The starting design was a nanobody of 114 residues, set against a bacterial lipoyl-binding domain-containing protein. All structures and all changes in binding described here were computed, and none was checked by measurement.

Target sequence: MSAATISVRAPDGAFDDTDEGTEGLVDEWLVGEGDEVAADQEIASVMVVKTSFEIVAPVAGTVDRILVAKGATFGPEDDLVHIAPAA

Starting nanobody: DVQLQESGGGLVQAGGSLRLSCAASGSSVDDYVMGWWRQAPGKEREFVARIITPDDIALADSVKGRFTISIDSAENTLALQMNRLKPEDTAVYYCFAFYDRAYWGQGTQVTVSS

Here is the predicted structure of the unmutated complex.
Amino acid sequence: MSAATISVRAPDGAFDDTDEGTEGLVDEWLVGEGDEVAADQEIASVMVVKTSFEIVAPVAGTVDRILVAKGATFGPEDDLVHIAPAA
Amino acid sequence: DVQLQESGGGLVQAGGSLRLSCAASGSSVDDYVMGWWRQAPGKEREFVARIITPDDIALADSVKGRFTISIDSAENTLALQMNRLKPEDTAVYYCFAFYDRAYWGQGTQVTVSS
Repeated sequence: MSAATISVRAPDGAFDDTDEGTEGLVDEWLVGEGDEVAADQEIASVMVVKTSFEIVAPVAGTVDRILVAKGATFGPEDDLVHIAPAA
Repeated sequence: DVQLQESGGGLVQAGGSLRLSCAASGSSVDDYVMGWWRQAPGKEREFVARIITPDDIALADSVKGRFTISIDSAENTLALQMNRLKPEDTAVYYCFAFYDRAYWGQGTQVTVSS
């Protein structure tokens, strides 16, 4: 039974100018499940077509679940992590 | 697209070494993030290492100090030098290449006996 969480995905535009079916790769997680995060804190780095993008927490809160592990790939509509916002 | 073929797996005694090789065809290894994953029986596939450039290498914590990843651009191959092997390193090792999607080899078995 999960409280409302925020889904975090790759930044808008990360897959612009890419071919259909292009995926990203999670290069590093800087935080783990259960960690507290601040708004705008960098929490991961990803690569799309060898361009790196920072993933930041959109709100302060706690990392609820990481859905795409380090080294795994993801599509443009995949959630990377769920964050439970701070009360 | 790139096709990948692993080799060099086998049976080795604990404390020993193996060198895995991954031959790439269809494309240059220099165009990809190249790497290795492994899967032990009954476990999920686990990241081992990846290389972008000789100065940009990431290794899993469990293999740091024991494994070395490298690319040979002239031979178009990726290598994994595995030293001080432990029984828990027993797994099928998969080569992967990433640019716009992941490409995988068929895997090579590494078995470390105690």

Numbering runs sequentially along each chain, without an antibody scheme. The binder's CDR3 lay across the target, with Phe98 against Glu23, Gly24, Leu25 and Thr73, Tyr99 against Val49 and Lys50, and Asp100 against Thr22. Backbone hydrogen bonds joined binder Tyr99 to target Val49 and binder Asp100 to target Glu23.

Val33 in CDR1 and Ile52 in CDR2 met the target's Met47, while Arg50 in CDR2 formed a salt bridge with its Asp27. From the framework, Trp37 covered target Gly71 and Ala72, and Phe47 met Lys70. This design was the first template, meaning the best so far, on which each trial was built and against which it was judged.

When glutamine in place of Phe98 and histidine in place of Asp100 were introduced in trial 1, the predicted complex was far weaker. No reliable binding mode emerged. Losing the aromatic ring over target Gly24 and Leu25 may have been costly, but the two CDR3 mutations could not be separated.

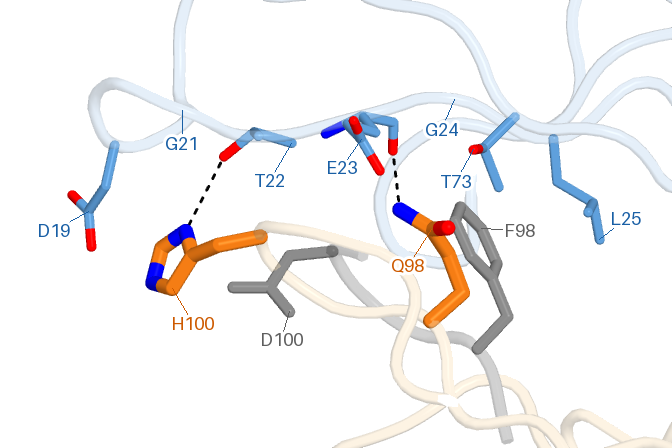
Gln98 and His100 near target Thr22, Glu23, Leu25 and Thr73, with old side chains gray, new ones orange and target residues blue. Here and below, any dashes link polar atoms that lie close in one sampled model; the description keeps to bonds found in a majority of the models.

Bearing tryptophan in place of Val33, the binder of trial 2 was predicted to bind less strongly. Valine had fitted against target Met47, whereas this variant could not be placed with confidence. The much larger indole may have lacked room.

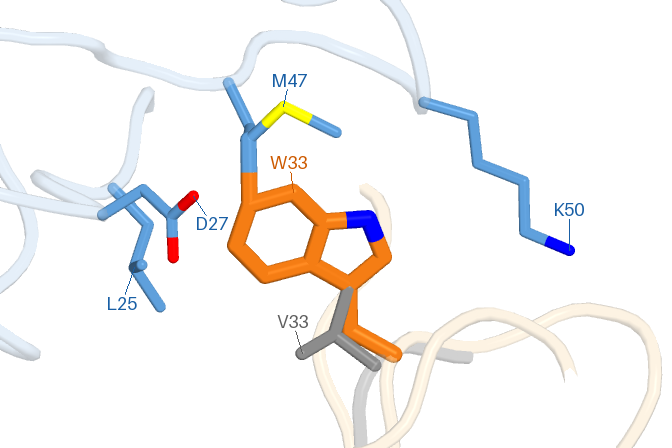
Tryptophan in place of Val33, with target Leu25, Asp27 and Met47.

Given arginine in place of Ile52, the trial 3 variant was expected to roughly equal the template. Arginine kept the contact with target Met47 and added hydrogen bonds to Ser52 and the Lys50 backbone. Such bonds must repay the cost of displacing water, which may explain why they brought no clear gain.

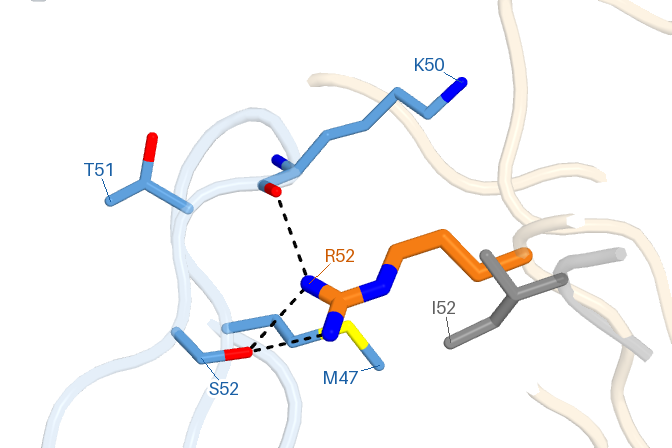
Arginine in place of Ile52, with target Met47, Lys50 and Ser52.

In trial 4, predicted affinity with phenylalanine in place of Ala102 went down. This CDR3 alanine had only grazed target Glu23 and Thr73. The variant's placement was uncertain, so crowding by the ring remained a guess.

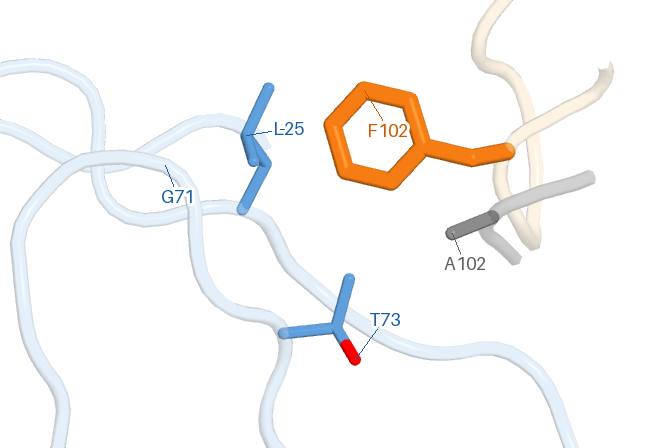
Phenylalanine in place of Ala102, with target Leu25, Gly71 and Thr73.

With glycine in place of Tyr99 and glutamine in place of Arg101, both in CDR3, the modelled complex of trial 5 was weaker. Glycine lost tyrosine's packing and its backbone bond to target Val49, although binder Val33 now reached Lys50. Position 101 merely brushed target Glu23 either way, making glycine the likelier, though unproven, cause.

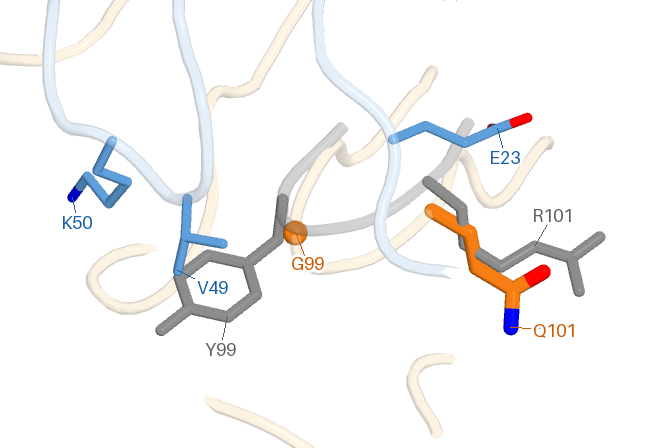
Gly99 and Gln101, with target Glu23, Val49 and Lys50.

Carrying methionine in place of Ile52, the trial 6 binder was predicted to bind with about unchanged strength. Methionine retained target Met47 and, like binder Val33, now touched Lys50. The position apparently tolerated long, flexible side chains.

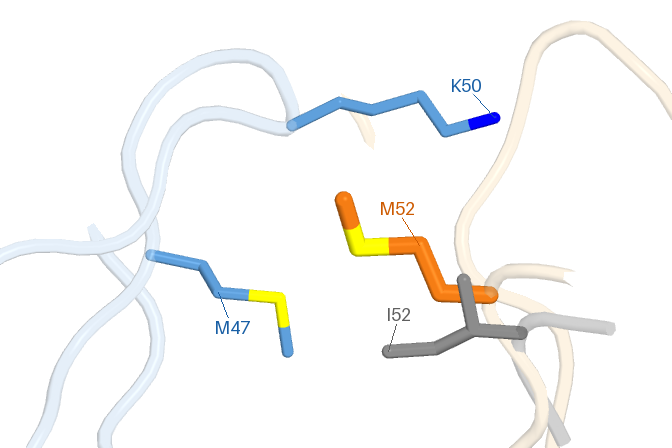
Methionine in place of Ile52, with target Met47 and Lys50.

Given tryptophan in place of Tyr99 and serine in place of Asp100, the trial 7 variant was expected to fall short of the template. Both original residues had bonded to the target's backbone. Either mutation might have disturbed the loop, but there was no trustworthy arrangement to inspect.

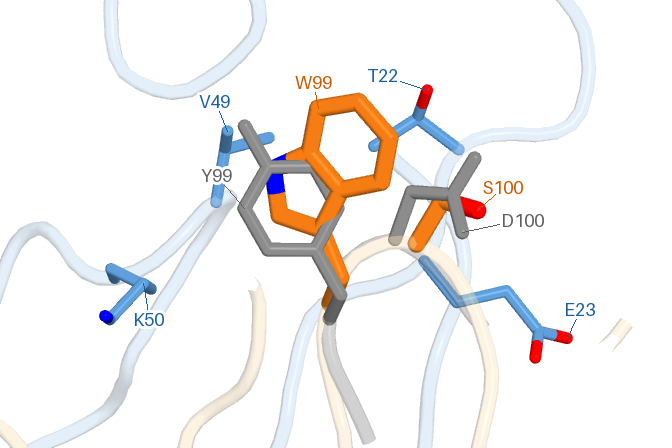
Trp99 and Ser100, with target Thr22, Glu23, Val49 and Lys50.

Predicted affinity with tyrosine in place of Phe98 went up in trial 8. The ring kept its seat against target Glu23, Gly24, Leu25 and Thr73, and the residue gained hydrogen bonds to the backbone of Glu23 and Val49. The added hydroxyl probably satisfied polar groups beside the ring, outweighing the lost contact between binder Asp100 and target Thr22. This variant became the template.

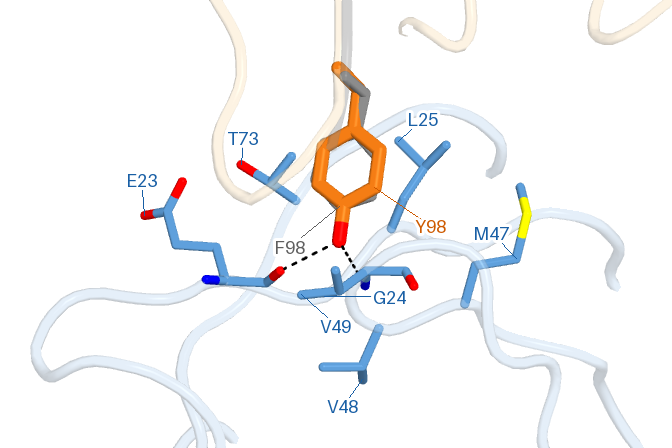
Tyrosine in place of Phe98, with target Glu23, Gly24, Leu25, Val49 and Thr73.

When tryptophan in place of Val33 was introduced on this template in trial 9, the computed complex was weaker. Tryptophan reached target Leu25 and Asp27 as well as Met47, and binder Trp37 gained Lys70, but binder Ile52 lost Met47. The bulky ring seemed to gain contacts at its neighbour's expense.

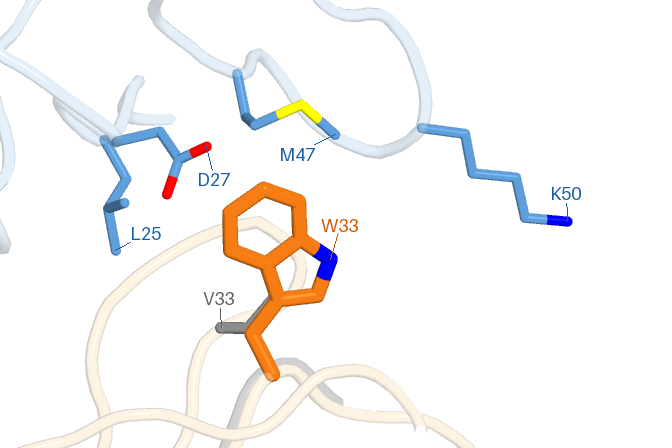
Tryptophan in place of Val33, with target Leu25, Asp27 and Met47.

Bearing tyrosine in place of Arg50, the trial 10 binder was predicted to bind far less strongly. Tyrosine hydrogen-bonded to target Asp27 and leaned against it and Met47, but the salt bridge was gone. A neutral hydroxyl was apparently a poor substitute for positive charge opposite this carboxylate.

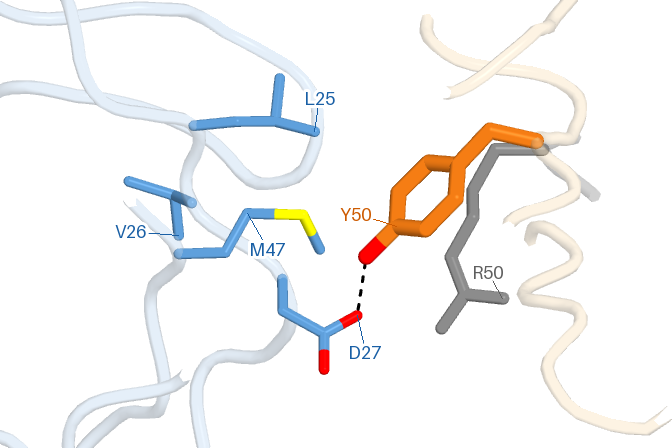
Tyrosine in place of Arg50, with target Asp27 and Met47.

Given phenylalanine in place of Tyr98 and lysine in place of Tyr99, the trial 11 variant was expected to trail the template. Phenylalanine kept the ring contacts without the hydrogen bonds, and lysine scarcely reached target Val49. A new backbone hydrogen bond from binder Asp30 to target Lys50 did not appear to compensate. The reversal at 98 agreed with trial 8, though lysine may also have contributed.

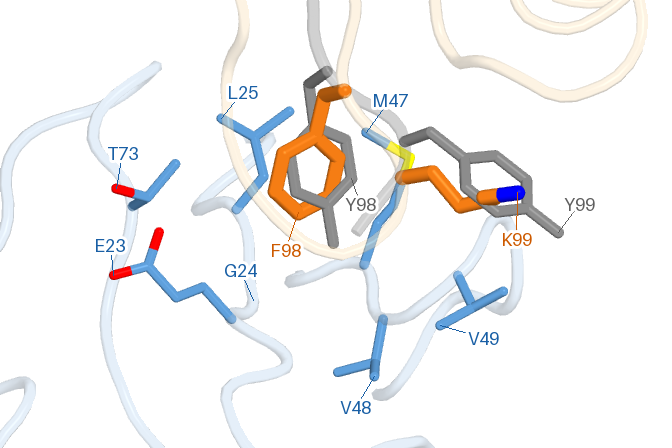
Phe98 and Lys99, with target Glu23, Leu25, Val49 and Thr73.

In trial 12, predicted affinity with arginine in place of Tyr98 fell steeply. The variant had no dependable position on the target. Arginine can donate hydrogen bonds, but its flexible, charged chain probably could not replace a flat ring over target Gly24 and Leu25.

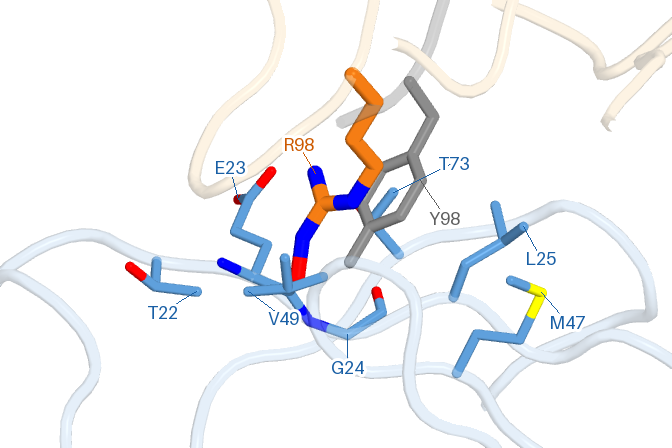
Arginine in place of Tyr98, with target Glu23, Gly24, Leu25 and Thr73.

When valine in place of Ile52 and serine in place of Ala58 were introduced in CDR2 in trial 13, the predicted complex was tighter. Valine largely withdrew from target Met47. Serine formed hydrogen bonds with target Glu28 and Lys70, where alanine had only skimmed the lysine. A hydroxyl, both donor and acceptor, suits such oppositely charged partners, but neither mutation was tested alone. Both entered the template.

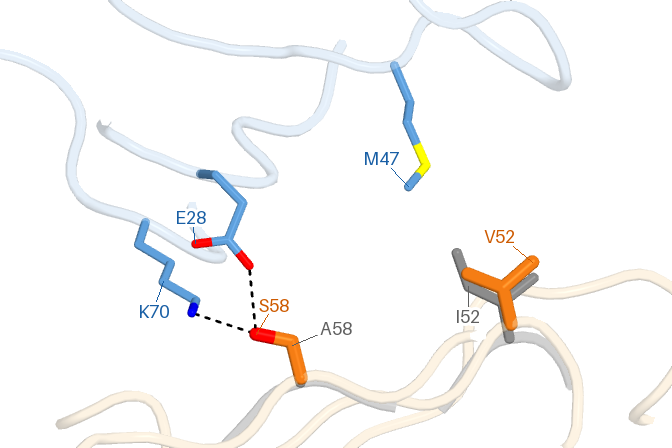
Val52 and Ser58, with target Glu28, Met47 and Lys70.

Carrying aspartate in place of Ser58 and glutamate in place of Tyr99, the trial 14 binder was predicted to bind less strongly. Aspartate formed a salt bridge with target Lys70 but lost the bond to Glu28, and glutamate hardly met Val49. Binder Tyr98 gained contact with Met47, and Arg101 with Gly21 and Glu23. Repulsion from this acidic target may have outweighed those gains, through either mutation.

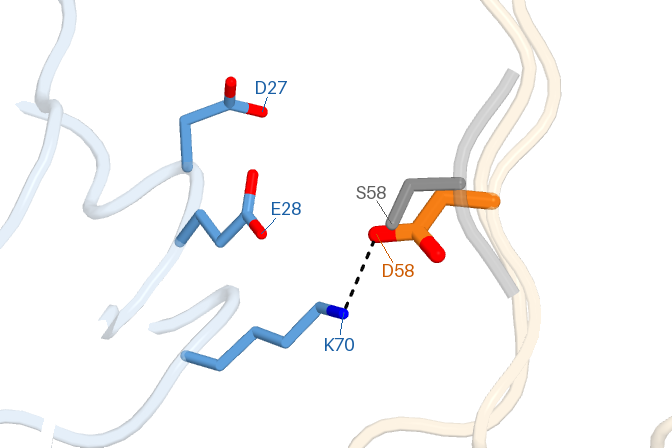
Aspartate in place of Ser58, with target Asp27, Glu28 and Lys70.

Given arginine in place of Tyr99, the trial 15 variant was expected to roughly match the template, which was retained. Contact with target Val49 became marginal, suggesting that this ring was much less important than the one at 98.

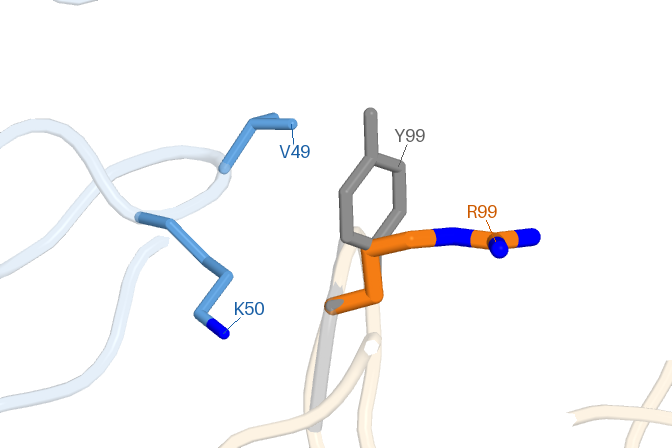
Arginine in place of Tyr99, with target Val49 and Lys50.

Predicted affinity with valine in place of Asp100 and asparagine in place of Arg101 dropped sharply in trial 16. Hydrogen bonds to the backbone of target Glu23 and Gly21 survived, and valine added contact with Thr22. The contacts did not explain the loss.

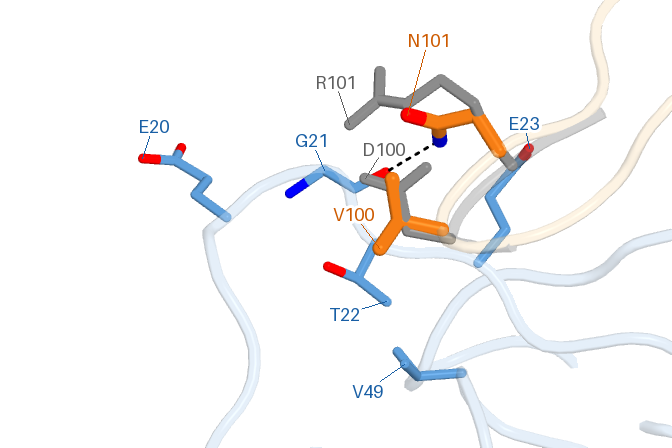
Val100 and Asn101, with target Gly21, Thr22 and Glu23.

With leucine in place of Val52 and aspartate in place of Tyr98, the modelled complex of trial 17 was weaker. Leucine touched target Lys50, and binder Asp100 regained Thr22. Aspartate kept only Leu25, giving up tyrosine's other packing and its hydrogen bonds to the target backbone. That loss was the more plausible cause, though it was not isolated.

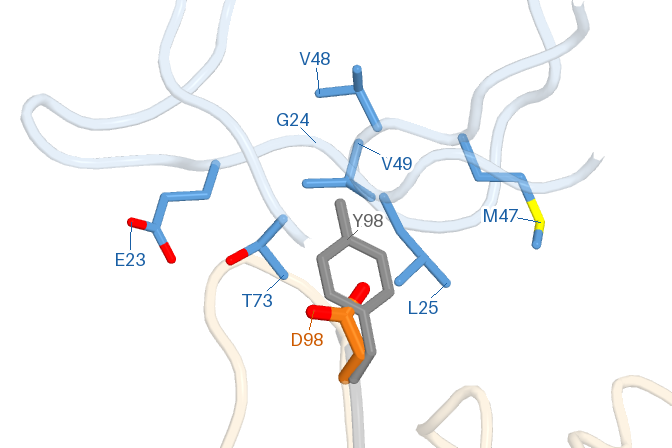
Aspartate in place of Tyr98, with target Glu23, Gly24, Leu25 and Thr73.

Bearing arginine in place of Val52, the trial 18 binder was predicted to bind more strongly, and it became the template. Arginine's long chain restored the contact with target Met47 that valine had nearly lost, and its charge may have suited the acidic target. It had made little difference in trial 3, but there it replaced isoleucine, which already reached Met47, in a different background.

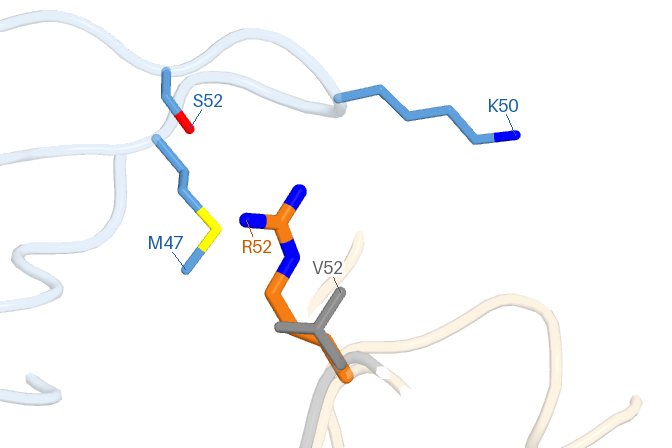
Arginine in place of Val52, with target Met47, Lys50 and Ser52.

This was the best design overall, carrying Arg52, Ser58 and Tyr98. It was predicted to bind far better than the starting nanobody, with moderate confidence in the modelled interface.

Final nanobody: DVQLQESGGGLVQAGGSLRLSCAASGSSVDDYVMGWWRQAPGKEREFVARIRTPDDISLADSVKGRFTISIDSAENTLALQMNRLKPEDTAVYYCFAYYDRAYWGQGTQVTVSS

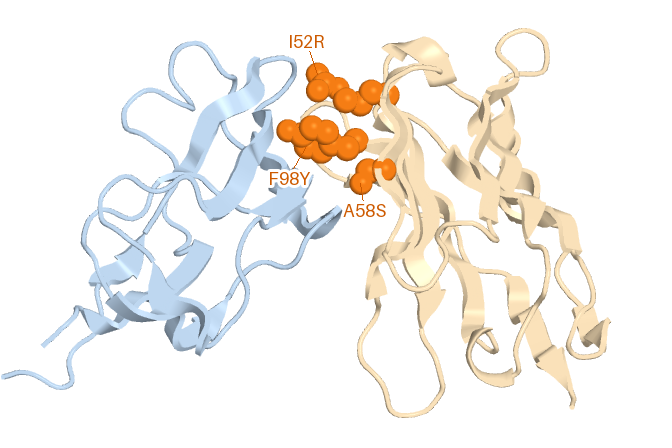
The whole final complex, with the target pale blue, the binder pale orange and the side chains that differ from the start as orange spheres.

The predictions favored a binder with tyrosine at 98, its ring over target Gly24 and Leu25 and its hydroxyl near the backbone of Glu23 and Val49. They also favored a positive charge at 50, opposite target Asp27. Arginine at 52 served against target Met47, and serine at 58 appeared to suit Glu28 and Lys70, although its benefit was seen only alongside another mutation. Binder Trp37 and Phe47 covered the target's Lys70 to Ala72 stretch and were never varied.

The predictions argued against large aromatic side chains at binder positions 33 and 102, a charged residue at 98, and tyrosine at 50. Position 99 accepted tyrosine or arginine, while Asp100 and Arg101 seemed safest left alone, since every paired change involving either lowered predicted binding. Extra contacts were no guarantee of improvement, especially when they came at the cost of a salt bridge or a neighbour's fit.